Q: My target is small ribosomal subunit protein bS18: MTYFRKRLSPIKPGEPIDYKDVELLRKFITERGKILPRRITGLTSQQQRALTRSIKRARLLALLPFVNKEG

My starting design is an antibody Fv, numbered sequentially along each chain: VH: QVQLVQSGAEVKKPGASVKVSCKASGYNFADYLINWMRQAPGQGLEWMGWIYLDIGEKTYADKFQGRVTFTLDTSISTAYMELSRLRSDDTAVYYCARNADGNAALKYWGQGTLVTVSS VL: DVVMTQSPLSLPVTLGQPASISCRSSQSLLLSYGNTSLHWYLQKPGQSPQLLIYLVSNRLNGVPDRFSGSGSGTDFTLKISRVEAEDVGVYYCMQILGGRITFGQGTKLEIK

Co-folded model of the target and the binder:
Amino acid sequence: MTYFRKRLSPIKPGEPIDYKDVELLRKFITERGKILPRRITGLTSQQQRALTRSIKRARLLALLPFVNKEG
Amino acid sequence: QVQLVQSGAEVKKPGASVKVSCKASGYNFADYLINWMRQAPGQGLEWMGWIYLDIGEKTYADKFQGRVTFTLDTSISTAYMELSRLRSDDTAVYYCARNADGNAALKYWGQGTLVTVSS
Amino acid sequence: DVVMTQSPLSLPVTLGQPASISCRSSQSLLLSYGNTSLHWYLQKPGQSPQLLIYLVSNRLNGVPDRFSGSGSGTDFTLKISRVEAEDVGVYYCMQILGGRITFGQGTKLEIK
Repeated sequence: MTYFRKRLSPIKPGEPIDYKDVELLRKFITERGKILPRRITGLTSQQQRALTRSIKRARLLALLPFVNKEG
Repeated sequence: QVQLVQSGAEVKKPGASVKVSCKASGYNFADYLINWMRQAPGQGLEWMGWIYLDIGEKTYADKFQGRVTFTLDTSISTAYMELSRLRSDDTAVYYCARNADGNAALKYWGQGTLVTVSS
Repeated sequence: DVVMTQSPLSLPVTLGQPASISCRSSQSLLLSYGNTSLHWYLQKPGQSPQLLIYLVSNRLNGVPDRFSGSGSGTDFTLKISRVEAEDVGVYYCMQILGGRITFGQGTKLEIK
């Protein structure tokens, strides 16, 4: 059974997402670093895509934890 | 298959500039960083900086700030490193490298470009 | 300005014997989220560096299990349980902290 809850977005519409803002990005990942799905973040589709790219950039610079996927 | 192919060897005089290309294939060029390193003959690896390809954001190592410029041409999936005011101690093999998926390890390396600076 | 110090810088080894390479950082590489961005590379003669071990201890696919990495904080070790002729080259540790990279000086492994 899937549970969905809309939540108030901490990111205003049109506001850019800074991949160096680790404190902001942390709010949208699990303790193991998995990116929260849009149904939980409550972000717009555009905001979710920007968030995902920012988190991935931060991982590449070792600013955020990552999932061990390297083969 | 991810591949990074660099431009050929160059010989330059002191005071000149050199521009090394790094052409990427086998992945979405915009999703990754390119790091630049160099290695003087008989010496270790030295990091020069990175460029994030989709937005052109870049960071230079302090030693090269003011002499190095990273650029890119996304239409041909190519990154460039330009080093100006060359000195003899800039003689080195220059490498580009891309990060692994999901972490900062440098998994994919170009073949290297020898730049020789001699008077 | 993290300084990575490798020892030894030259490592002659008899075929079939173990080898151990140390890498020490000038400051802790432990991130608040538990990851440590410390990686090991091998540069064989005349070749580009190749990734061996990522995130301290994870072997890249295709790297033989005789290679292992360990360590935490400031002290890291690469071990080869039985050195083979194809292992000849220069080994580098590399750290990333705050988006900035430094390499160790390299350890030249050769067969004596």

How does it sit?

A: Heavy Leu33 and Trp50 cover the target's helical Leu60–Leu61 patch, while heavy Asp54 and Glu57 form salt bridges with target Arg57 and Lys20. The light chain lies along the target loop from Ala62 to Asn68. All structures and outcomes here are computed predictions, not laboratory measurements.

Q: Light Gly98 grazes target Leu61 and Leu63. Can I order asparagine in its place without losing binding?

A: Yes, predicted binding holds steady. The asparagine finds no lasting contact, and the start remains the working design.

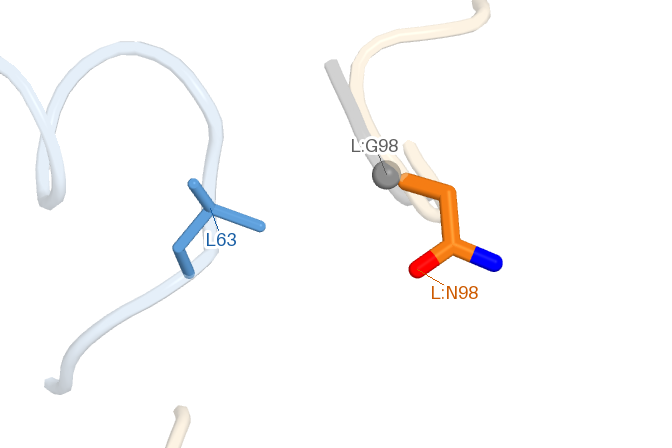
Asparagine (orange) in place of light Gly98 (gray), with target Leu63 (blue). These views use one predicted model apiece and draw its polar contacts as dashes; a bond that most other predictions lack is treated as absent in the text.

Q: Light Leu31 brushes target Ala62. What is the binding consequence of phenylalanine in its place?

A: None, as modelled. The ring rests against Ala62, apparently adding little, so leucine stays.

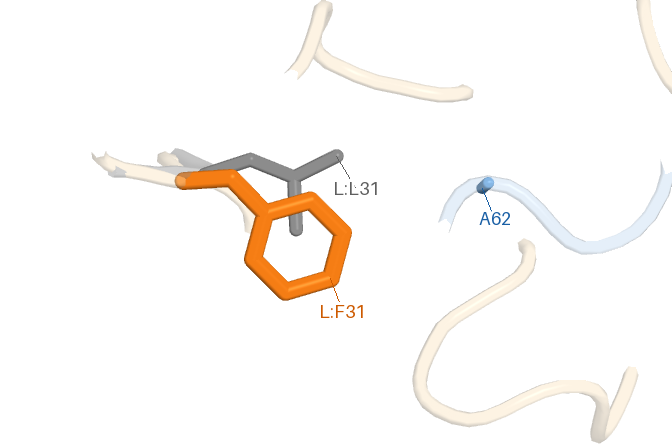
Phenylalanine in place of light Leu31, with target Ala62.

Q: Could tyrosine in place of heavy Asp54, the CDR-H2 partner of target Arg57, cost some grip?

A: Yes, the predicted grip loosens, so aspartate stays. The variant cannot be placed reliably, but a bulky neutral ring may suit the positive arginine poorly.

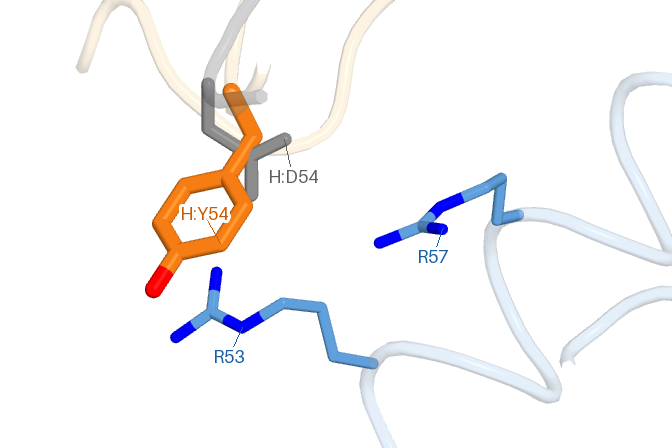
Tyrosine in place of heavy Asp54, with target Arg53 and Arg57.

Q: Light Asn61 just reaches target Gly71. Would you expect leucine in its place to loosen the hold?

A: No, the computed hold is unchanged. Leucine makes no stable contact, suggesting a peripheral position, and is not kept.

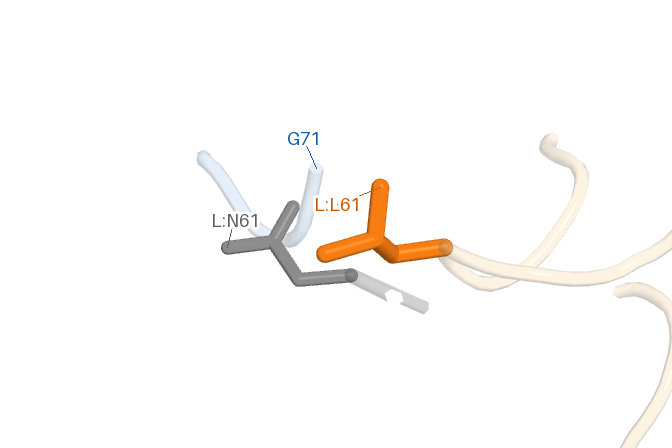
Leucine in place of light Asn61, with target Gly71.

Q: In CDR-H3, heavy Asn99 hydrogen-bonds to target Leu60's backbone, heavy Ala100 grazes that leucine, and heavy Asp101 has no regular partner. Would isoleucine, tyrosine and histidine in their respective places bind better or worse?

A: Worse than the working design, by prediction, so they are dropped. The pose is uncertain. Isoleucine's side chain cannot make that hydrogen bond, but any of the three could be responsible.

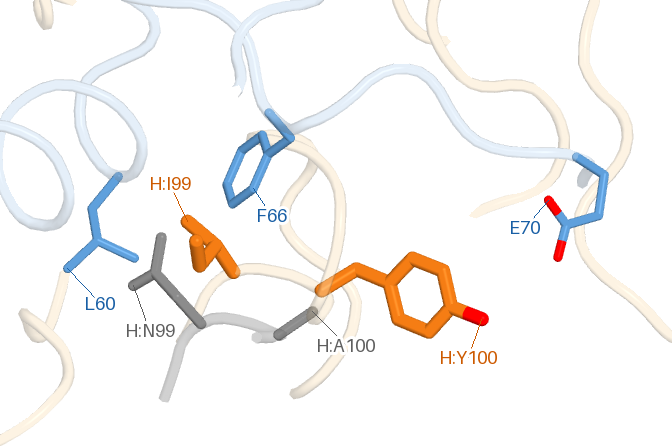
Isoleucine and tyrosine in place of heavy Asn99 and Ala100, with target Leu60, Phe66 and Glu70.

Q: Heavy Ile55 brushes target Arg57. Light Asn35 lies against target Pro65 and Phe66, hydrogen-bonding to the latter's backbone. How do serine in place of Ile55 and leucine in place of Asn35 affect the favourability of binding?

A: It is predicted to be unaffected, and neither is kept. Serine still brushes Arg57, while leucine only skims the target loop, so that hydrogen bond seems dispensable.

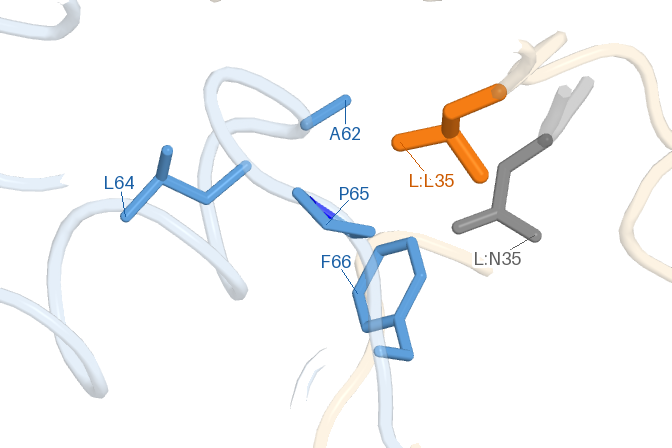
Leucine in place of light Asn35, with target Ala62, Leu64, Pro65 and Phe66.

Q: Can I safely order serine in place of heavy Asp54, aspartate in place of heavy Gly102 and asparagine in place of light Gly98? Asp54 pairs with target Arg57, Gly102 grazes target Arg59, Leu60 and Phe66, and Gly98 skims target Leu61 and Leu63.

A: Yes, binding is expected to improve, and this becomes the working design. Light Asn98 now nestles against target Leu63, and heavy Asp102 brushes target Phe66, but the Arg57 salt bridge and several Phe66 contacts disappear. These contacts do not readily explain the gain, and the asparagine alone makes no difference.

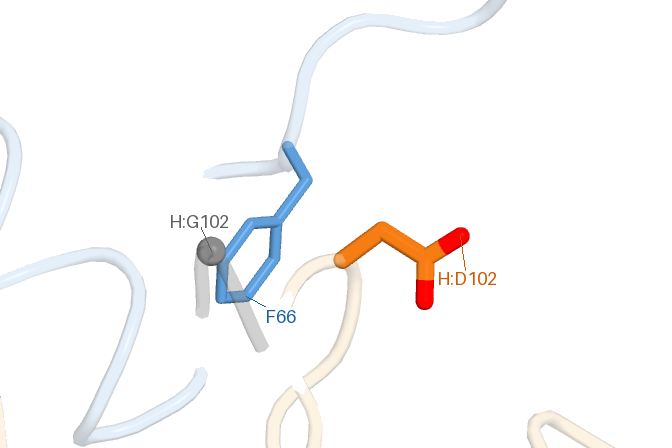
Aspartate in place of heavy Gly102, with target Phe66.

Q: Heavy Glu57 leans on target Tyr19 and hydrogen-bonds to it. What word describes binding with leucine in its place?

A: Decline, and a large predicted one, so glutamate stays. No dependable pose emerges, but leucine lacks the hydrogen-bonding carboxylate that this target loop probably favours.

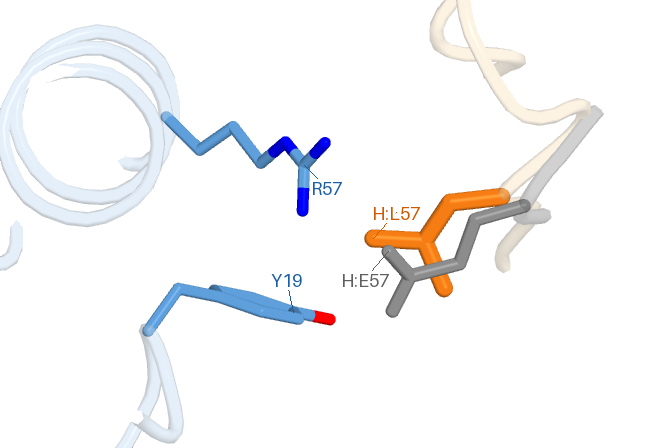
Leucine in place of heavy Glu57, with target Tyr19 and Arg57.

Q: Could arginine in place of light Asn98, which rests on target Leu63, cost some grip?

A: No, the modelled grip stays as before. Arginine only grazes target Leu61 and Leu63, suggesting that close packing here is optional. Asparagine remains.

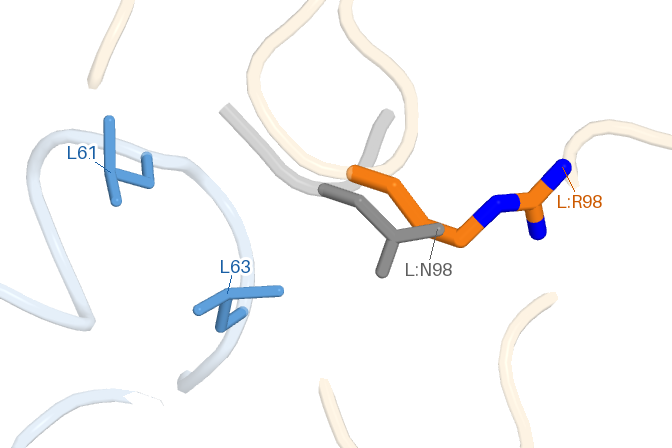
Arginine in place of light Asn98, with target Leu61 and Leu63.

Q: Heavy Tyr32 brushes target Leu60, heavy Trp50 presses on target Leu61, and heavy Ala104 skims target Arg59, Leu60, Ala62 and Phe66. Would threonine, leucine and isoleucine in their respective places loosen the hold?

A: Yes, it loosens in the prediction, and none is kept. Heavy Ile104 fits against target Ala62 and Phe66, but the other two lose steady contact, and light Ile96 comes off Ala62. Losing aromatic cover over the target leucines may matter, though the mutations are not separated.

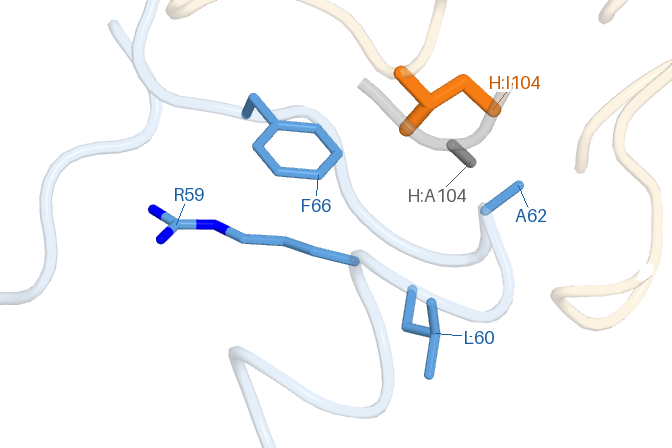
Isoleucine in place of heavy Ala104, with target Arg59, Leu60, Ala62 and Phe66.

Q: Heavy Asp31 grazes target Leu60, heavy Asn99 now skims target Leu60 and Phe66, and light Ile96 sits against target Ala62. Would threonine, serine and aspartate in their respective places bind better or worse?

A: Far worse, as computed, so the working design stands. There is no trustworthy pose. A charge beside nonpolar Ala62 could be costly, but the heavy mutations may contribute.

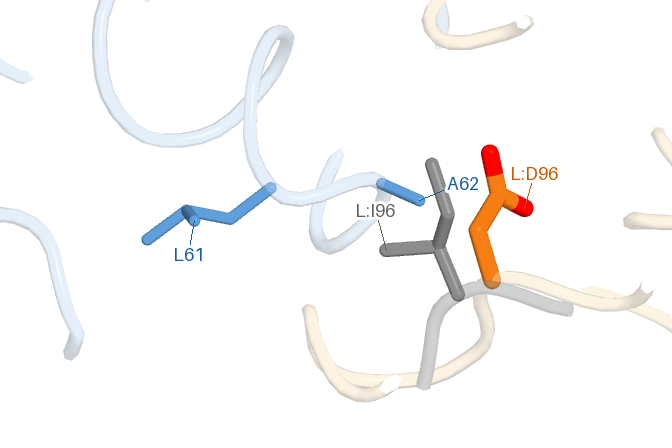
Aspartate in place of light Ile96, with target Leu61 and Ala62.

Q: Heavy Ser54 has no lasting partner, and light Asn98 rests on target Leu63. How does favourability respond to aspartate in place of Ser54 and threonine in place of Asn98?

A: Predicted favourability goes up, and both join the working design. Aspartate restores the salt bridge to target Arg57, and threonine keeps the Leu63 contact. Heavy Tyr32 also settles on target Leu60, while heavy Tyr52 engages target Tyr19 and the Arg57 backbone. Charge pairing plausibly helps, though neither mutation is isolated.

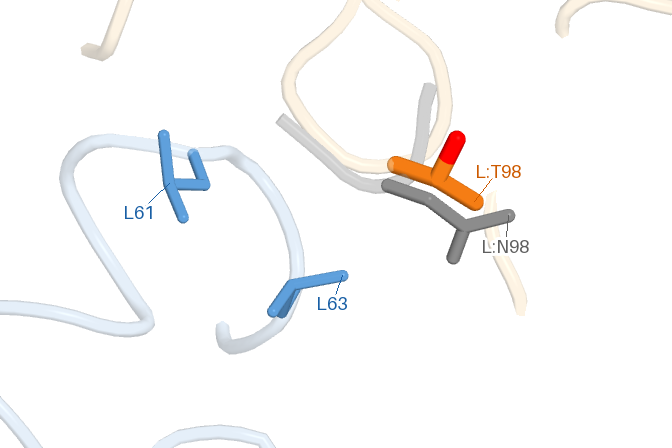
Threonine in place of light Asn98, with target Leu61 and Leu63.

Q: Heavy Tyr52 lies against target Tyr19, Arg57 and Leu61, hydrogen-bonding to Arg57's backbone. Can I order aspartate in its place without losing binding?

A: Yes, binding is expected to hold steady. Aspartate contacts Arg57 and forms a salt bridge with it, perhaps offsetting the lost ring. It is not carried forward.

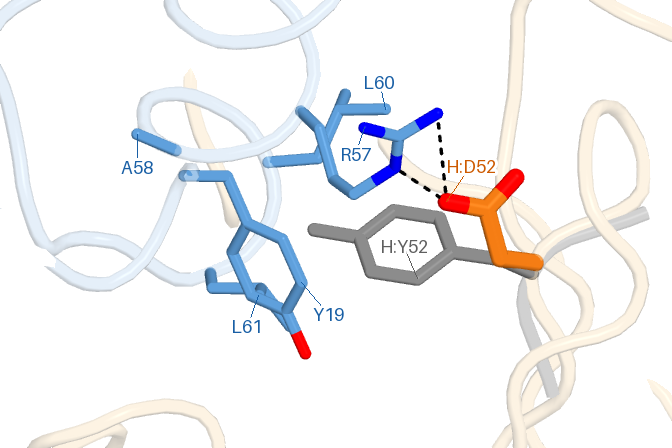
Aspartate in place of heavy Tyr52, with target Tyr19, Arg57 and Leu61.

Q: Light Thr98 contacts target Leu63. What effect has isoleucine in its place?

A: None is predicted. Isoleucine meets the same leucine, so threonine's hydroxyl seems unimportant. Threonine stays.

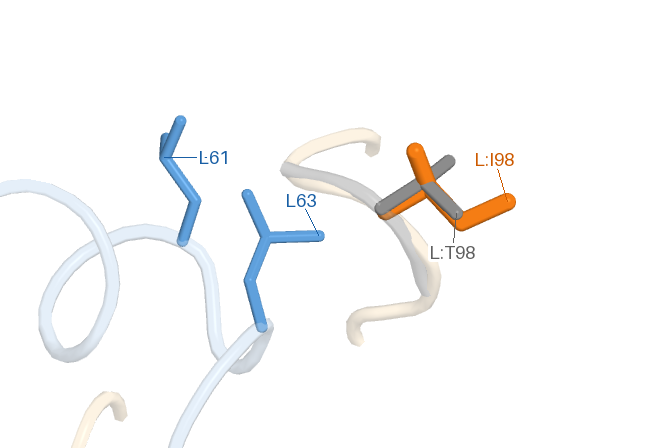
Isoleucine in place of light Thr98, with target Leu61 and Leu63.

Q: Could isoleucine in place of heavy Tyr52 cost grip, given the tyrosine's contacts with target Tyr19, Arg57 and Leu61?

A: No, the modelled grip tightens, making this the working design. Isoleucine keeps the packing against Tyr19 and Arg57 without the hydrogen bond, and heavy Asn99 regains its bond to target Leu60's backbone. A smaller side chain may ease that fit. Aspartate restores the same bond without a gain, however, so nonpolar contact with Tyr19 may also count.

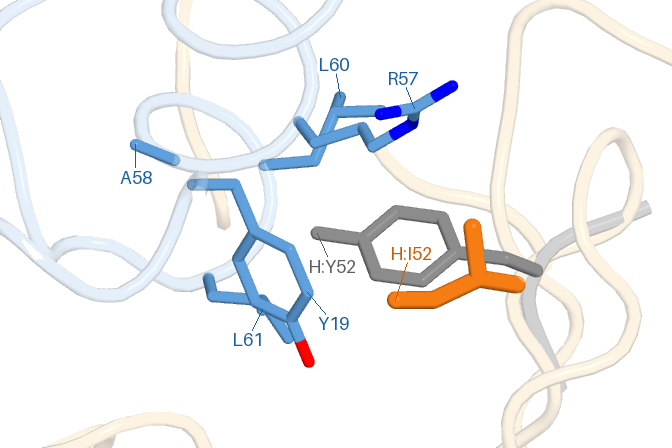
Isoleucine in place of heavy Tyr52, with target Tyr19, Arg57 and Leu60.

Q: Heavy Ile55 now rests on target Arg57, heavy Glu57 bonds with target Tyr19 and Lys20, and light Thr98 grazes target Leu61 and Leu63. Would leucine, isoleucine and leucine in their respective places loosen the hold?

A: Yes, the predicted hold loosens greatly, and none is kept. Both leucines preserve the earlier contacts, but heavy Ile57 loses the hydrogen bond and salt bridge and scarcely reaches Tyr19. That is the likeliest cause, since leucine alone there also fares far worse.

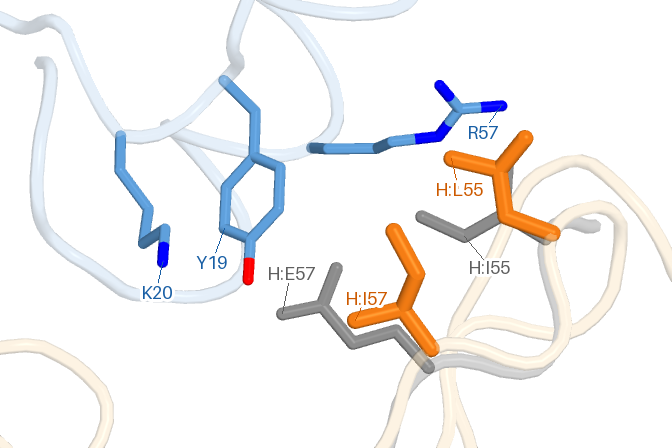
Leucine and isoleucine in place of heavy Ile55 and Glu57, with target Tyr19, Lys20 and Arg57.

Q: Which design ranks highest overall?

A: The one with isoleucine in place of heavy Tyr52, aspartate in place of heavy Gly102 and threonine in place of light Gly98. It is predicted to bind far better than the start, with moderate confidence in its interface: VH: QVQLVQSGAEVKKPGASVKVSCKASGYNFADYLINWMRQAPGQGLEWMGWIILDIGEKTYADKFQGRVTFTLDTSISTAYMELSRLRSDDTAVYYCARNADDNAALKYWGQGTLVTVSS VL: DVVMTQSPLSLPVTLGQPASISCRSSQSLLLSYGNTSLHWYLQKPGQSPQLLIYLVSNRLNGVPDRFSGSGSGTDFTLKISRVEAEDVGVYYCMQILTGRITFGQGTKLEIK

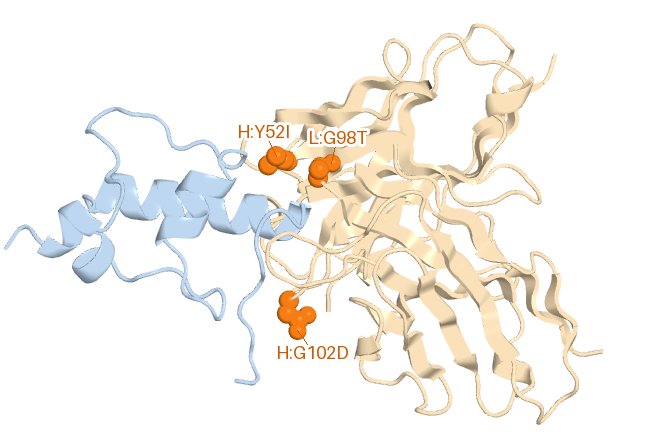
The final complex, with the target pale blue, the binder pale orange and side chains differing from the start as orange spheres.

Q: What does this target want from a binder?

A: The predictions favour a nonpolar centre flanked by acidic side chains. Heavy Tyr32, Leu33 and Trp50 cover target Leu60 and Leu61, while light Ile96 and heavy Ala104 meet target Ala62. Heavy Asn99 and light Tyr33 and Gly99 hydrogen-bond to that stretch's backbone.

Around it, heavy Glu57 engages target Tyr19 and Lys20, heavy Asp54 pairs with target Arg57, and heavy Asp102 with target Lys69, although the aspartates' separate contributions remain uncertain. Heavy position 52 does best with compact, nonpolar isoleucine, while light position 98 tolerates varied side chains.

The predictions argue against nonpolar replacements for heavy Glu57 and against tyrosine at heavy position 54. More tentatively, since these mutations come in groups, they discourage shrinking heavy Trp50, replacing heavy Asn99 or putting a negative charge at light position 96.